# Substitutions in a minibinder against a SprT-like family protein

The starting design is a 72-residue minibinder that lays one strand and one helix against its target, a bacterial SprT-like family protein. All structures and binding effects described here are computed, not measured.

Target sequence: MQTLRHFNQEELLKVDEAVKVSEELVNNYFKLSSGQWLKNRYDIKTAKDLAVHEHVDGPFAQVVKYEGRKKDVPLGSSSFSFYKVCLQDSAILSIVEKEGVLLEPFLLYVLTHELVHVVRFLKFQHRYENKNEADVTFDEERKVHQLTYIILNQLSIPGLNQVFGFYKDWLIISRSGI

Starting binder: SNETEAERKEREIQPFVAAQAKKFLIALGDKLEDLEYVYIYYFSPFDEDTGGPGFTIYELDFDTGEITLLYR

A model of the two together, with the target as the first chain:
Amino acid sequence: MQTLRHFNQEELLKVDEAVKVSEELVNNYFKLSSGQWLKNRYDIKTAKDLAVHEHVDGPFAQVVKYEGRKKDVPLGSSSFSFYKVCLQDSAILSIVEKEGVLLEPFLLYVLTHELVHVVRFLKFQHRYENKNEADVTFDEERKVHQLTYIILNQLSIPGLNQVFGFYKDWLIISRSGI
Amino acid sequence: SNETEAERKEREIQPFVAAQAKKFLIALGDKLEDLEYVYIYYFSPFDEDTGGPGFTIYELDFDTGEITLLYR
């Protein structure tokens, strides 16, 4: 019985390529003035580089934010903050096998989806602090899935349409009707 | 018996957080001993109970090493 499986070397190369493509697409879509500042605010890591508390059951990726506060600094204090996108290798590999989707387009979808979340957290963080308001907390995941589709649908990559099919319940495409 | 999974995770969090904080503090010209707290946010992009984003927040007290659940 296999418990938890990490990406092997070939699979890690596919992760690296998916990261590069997703970063470029997300930066272009959101018209970020510098991909450098977005890149300086997050890391993307796979299971071999995750701390024990960054492994989670269920999702294909877990976004974790670390924020530090310094001693004796007034309100609005200097600190560090960064996001870490924690890919869950075993969950990803399991669903790819179970659903028969290709790993490369699936990774591209997962990574693009998580990067859209990170961009939205960075840009709209104080709105997320008011998440108890109904209009802020509803549809965010659906919105992010829709943005992910919009961003990726411009590509002609083998297997990507099967990945869209896997996520179809999240992708409400209202433009299909008259 | 011995420690639970949650207790083991708590024991292992502070060294990792310290290493990550040091990376950023060096770039800012700051020292690790200047930290009082580190906040750890676990984001859930979809919470079926609320229909939107959810998160869990832990507070790590850097002087004591104590970890407190602030929000779920």

The binder's first strand, E36 to F43, pairs backbone to backbone with the target strand running from V63 to R69. Its first helix covers target H53 and the aromatic residues Y66, F80 and F82. Each candidate is built on, and compared with, the best design so far, called the parent sequence.

## F to L at position 16

Given L at position 16, the candidate is expected to far surpass the starting design in binding the target. In the first helix, F16 rests against target A51, H53, E54 and Y66, whereas L16 only grazes V52 and H53. The binder shifts: its V17 moves from target Y66 to H53, and its Q20 from target F82 to A51 and E54. The gain may come from this new seating, since leucine itself touches so little. L16 is carried forward.

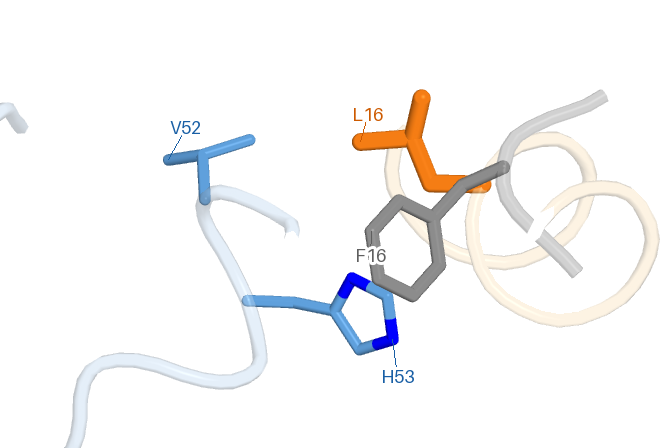
F to L at position 16, with the old binder overlaid on the new pose, the old side chain gray, the new one orange, and target V52 and H53 blue. The close-ups each come from a single predicted structure, whose polar contacts are dashed; only those that persist from model to model count as bonds in the text.

## E to N at position 33

Benchmarked against the parent sequence, this candidate ranks about equally for predicted binding. In its loop, E33 brushes target K71, and N33 brushes K70, so the lost charge seems to contribute little. E33 stays.

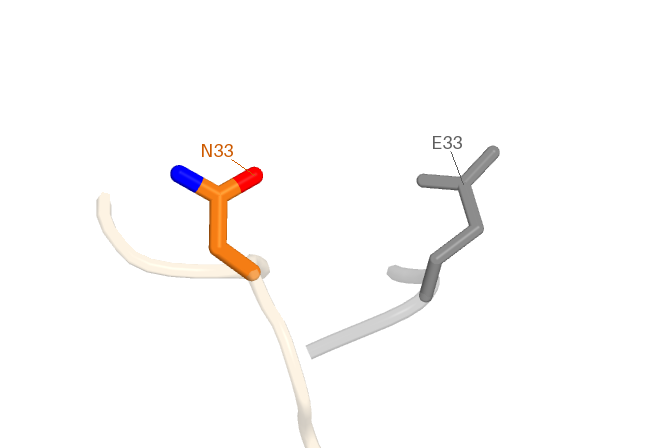
E to N at position 33, old binder overlaid on the new pose, with no target residue near enough to draw.

## V to Q at position 38

This substitution sharply lowers predicted affinity. From the pairing strand, V38 presses against target Y66; with Q38, no reliable bound arrangement emerges. Valine is compact, nonpolar and suited to strands, and a longer, polar glutamine probably fits poorly beside the ring. V38 stays.

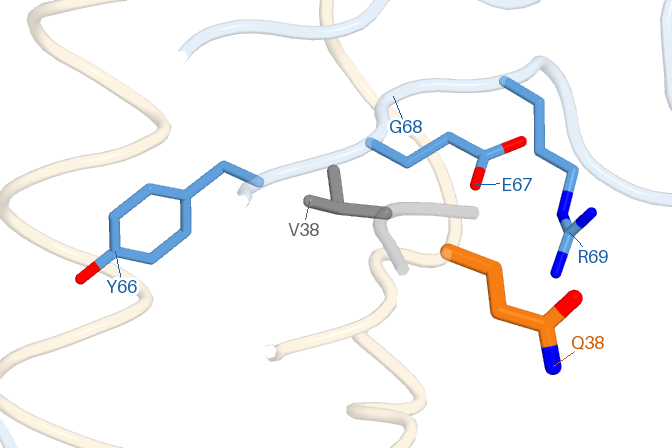
V to Q at position 38, beside target Y66, E67, G68 and R69.

## V to T at position 17

Given T at position 17, the candidate is expected to fall far short of the parent sequence in binding. Helix residue V17 lies against target H53, but T17 holds no steady contact, and binder Q20 and A21 also lose packing. Threonine swaps a methyl for a hydroxyl, so added polarity may unsettle the helix's seating. V17 stays.

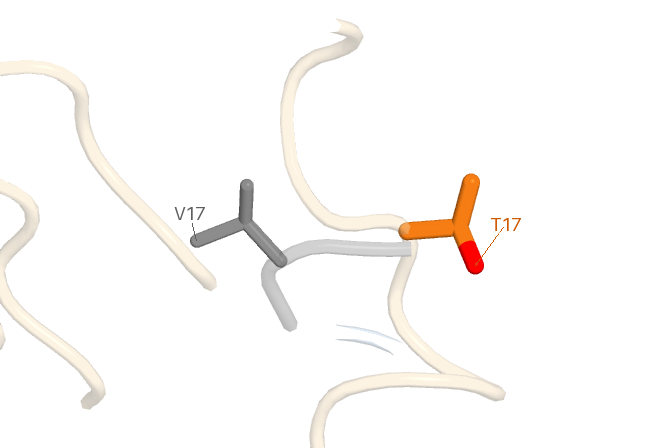
V to T at position 17, old binder overlaid on the new pose, with no target residue in drawing range.

## L to F at position 28, I to L at 40, F to I at 43

Against the parent sequence, this candidate ranks far lower for predicted binding. In the parent, helix residue L28 meets target F82, while on the strand I40 meets target Y66 and F43 meets target V63, K65 and F121. The candidate cannot be placed on the target with confidence. All three replacements remain hydrophobic, which suggests a problem of shape, though none can be singled out. None is kept.

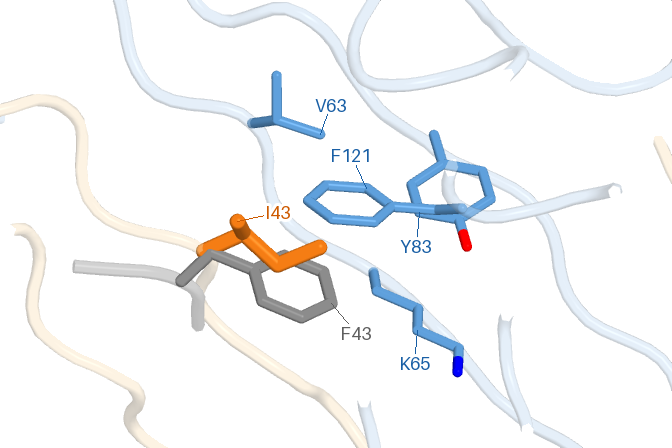
F to I at position 43, among target V63, K65, Y83 and F121.

## F to D at position 24

This substitution raises predicted affinity. From the helix, F24 contacts target D43, K45, Y66, F82 and K84. D24 still touches target Y66 and K84, now with a hydrogen bond to the tyrosine and a salt bridge to the lysine. These polar bonds apparently outweigh both the lost ring and the like charge of nearby target E54. D24 is carried forward.

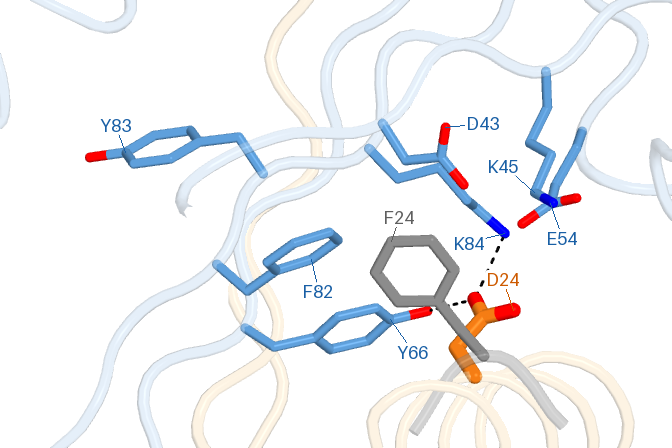
F to D at position 24, with target residues including E54, Y66, F82 and K84.

## D to Y at position 30, F to Y at 43, G to S at 54

With these substitutions, the candidate is expected to bind better than the parent sequence. Loop residue D30 hardly reaches target K70 and F80, whereas Y30 lies against both. Y43 keeps the backbone bond to target V63 and the contact with F121, trades K65 for H117, and adds a hydrogen bond to E141. On the second strand, G54 skims target T137, while S54 has no lasting contact. Either tyrosine could explain the gain, but their effects are not separated. All three substitutions are carried forward.

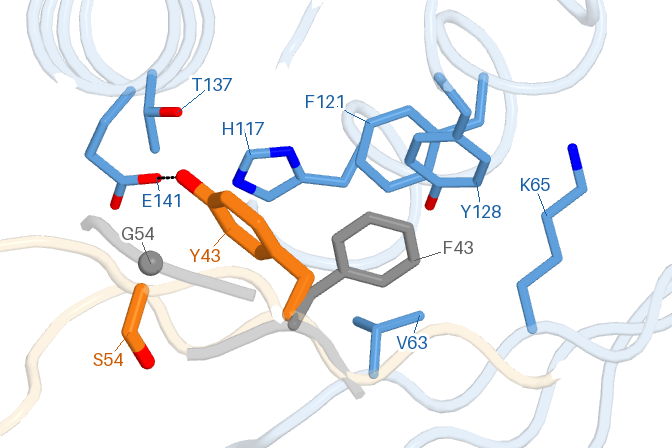
F to Y at position 43 and G to S at 54, with target residues including H117, F121, T137 and E141.

## I to E at position 57

This candidate ranks about level with the parent sequence for predicted binding. On the second strand, I57 only grazes target Y128, and E57 sits near the like charge of target E129. There is little packing to lose, and any repulsion appears tolerable. I57 stays.

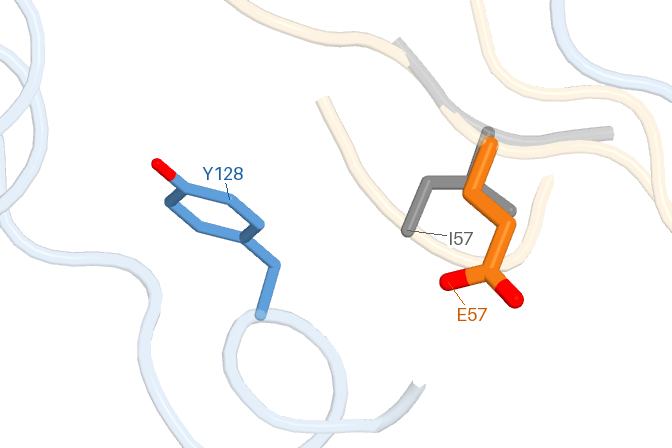
I to E at position 57, near target Y128.

## Y to M at position 30

This substitution leaves predicted affinity about unchanged. M30 gives up the tyrosine's contact with target K70 but still meets F80, suggesting that a flexible nonpolar chain serves here about as well as a ring. Y30 stays.

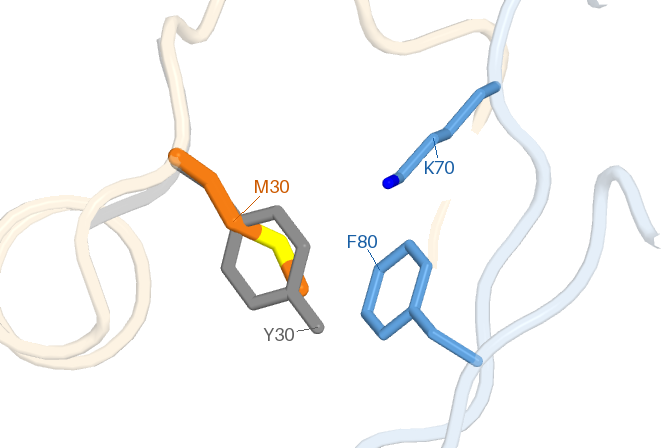
Y to M at position 30, beside target K70 and F80.

## E to P at position 36, I to E at 40, P to Y at 53

Given these substitutions, binding is expected to fall far below that of the parent sequence. P36 touches target K71 but loses the backbone hydrogen bond that E36 makes with target R69; proline has no amide hydrogen to donate. E40 puts a charge against target V64 and Y66, where I40 offers the tyrosine a nonpolar surface. In the loop, Y53 keeps target T137 but loses F138. Weakened strand pairing and a partly buried charge are plausible causes, though neither is tested alone. None is kept.

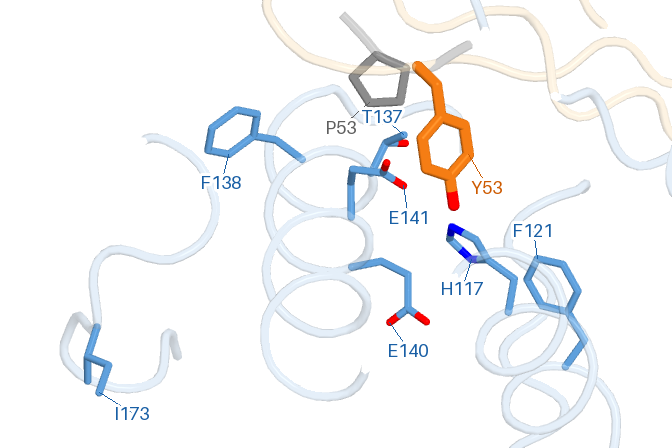
P to Y at position 53, with target residues including T137, F138 and E141.

## Y to F at position 39

Compared with the parent sequence, this candidate ranks about equally for modelled binding. Both residues bond to target E67 through the backbone, so the hydroxyl seems dispensable. Y39 stays.

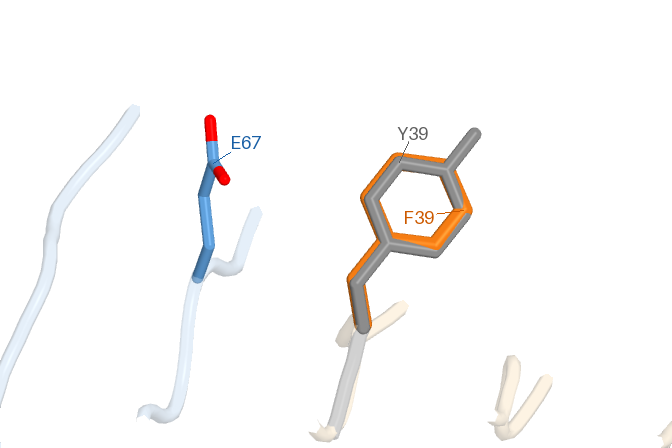
Y to F at position 39, beside target E67.

## Y to E at position 41

This substitution keeps computed affinity roughly where it is. Y41 lies against target K65 and Y128 and hydrogen-bonds to E67. E41 exchanges those contacts for packing and a salt bridge with target K131, while the backbone bond to K65 persists. The gains and losses may cancel. Y41 stays.

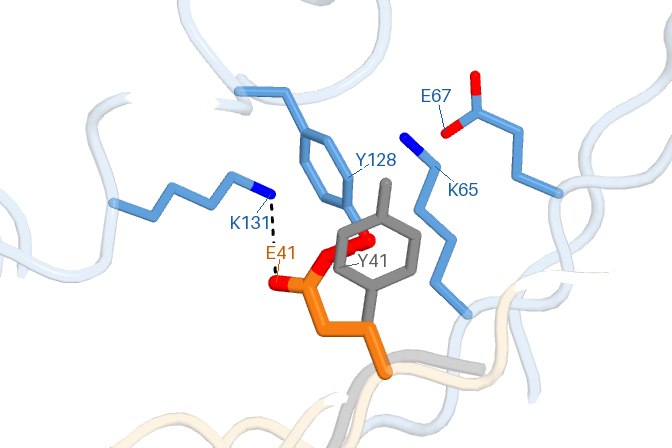
Y to E at position 41, among target K65, E67, Y128 and K131.

## D to V at position 24, V to Y at 38, Y to E at 43

With these substitutions, the candidate is expected to bind far less well than the parent sequence. No dependable complex emerges, so explanations rest on the parent's contacts. V24 cannot make aspartate's polar bonds to target Y66 and K84. Y38 may crowd the space beside target Y66, E67 and G68, and E43 would replace the ring against target H117 and F121 with a negative charge near E141. The share of each is unknown, and none is kept.

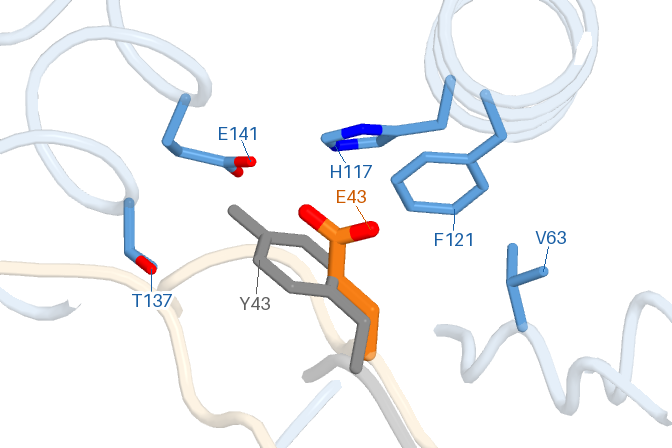
Y to E at position 43, with target residues including H117, F121 and E141.

## Y to E at position 37

Set against the parent sequence, this candidate ranks about the same for predicted binding. E37 loses the tyrosine's packing and side-chain hydrogen bond with target R69 but keeps the backbone bond, which seems to matter more. Y37 stays.

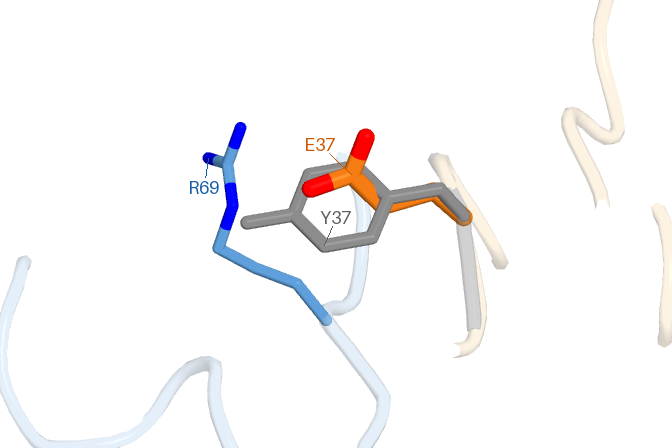
Y to E at position 37, beside target R69.

## L to Y at position 16

This substitution leaves predicted affinity essentially unchanged. L16 and Y16 both rest on target H53. A ring is therefore tolerated in this parent, and the earlier gain from replacing phenylalanine cannot be read as a simple rule that smaller is better. L16 stays.

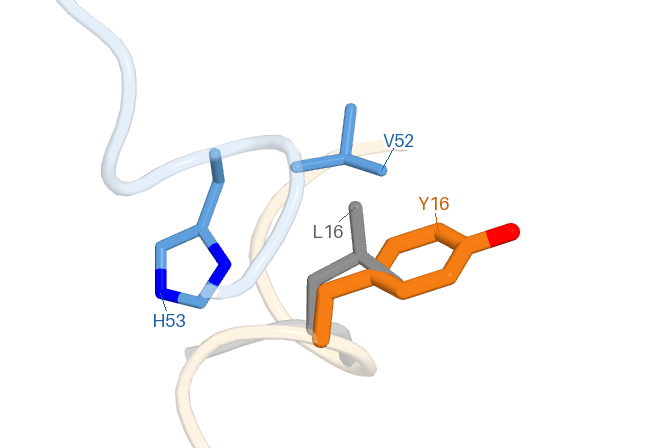
L to Y at position 16, near target V52 and H53.

## The best-ranked design

The best design carries F to L at position 16, F to D at 24, D to Y at 30, F to Y at 43 and G to S at 54. Its predicted binding is far better than that of the starting design, and its interface is modelled with confidence.

Its sequence: SNETEAERKEREIQPLVAAQAKKDLIALGYKLEDLEYVYIYYYSPFDEDTGGPSFTIYELDFDTGEITLLYR

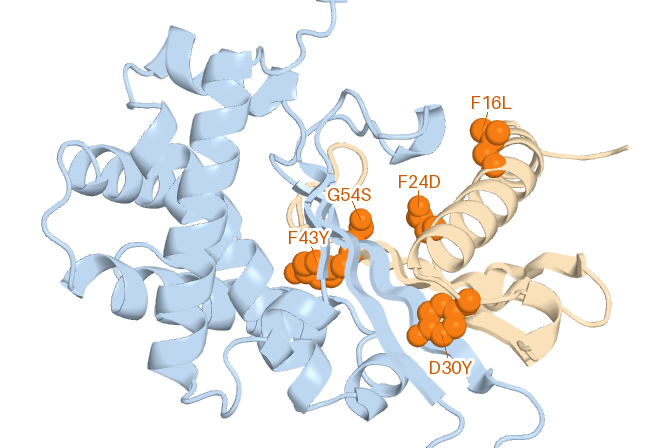
The whole complex, with the target pale blue, the binder pale orange, and side chains that differ from the start as orange spheres.

## What this target wants from a binder

The predictions favor a binder strand, positions 36 to 43, with intact backbone pairing to target V63 through R69. Side chains at binder positions 37, 39 and 41 tolerate the changes tried, as do the peripheral positions 33 and 57. Facing target Y66, the favored residues are the nonpolar, branched V38 and I40. At position 43 the best design has a tyrosine reaching target H117, F121 and E141, although the evidence for positions 40 and 43 comes only from combined substitutions.

Along the helix, the predictions favor leucine or tyrosine at 16 against target H53, valine at 17, and aspartate at 24 to engage target Y66 and K84. In the following loop, tyrosine or methionine at 30 covers target F80.

The clearest things to avoid are the polar replacements threonine at 17 and glutamine at 38. Less certainly, the predictions also argue against proline at 36, a bulky ring at 38, a negative charge at 40, and loss of the aromatic ring at 43.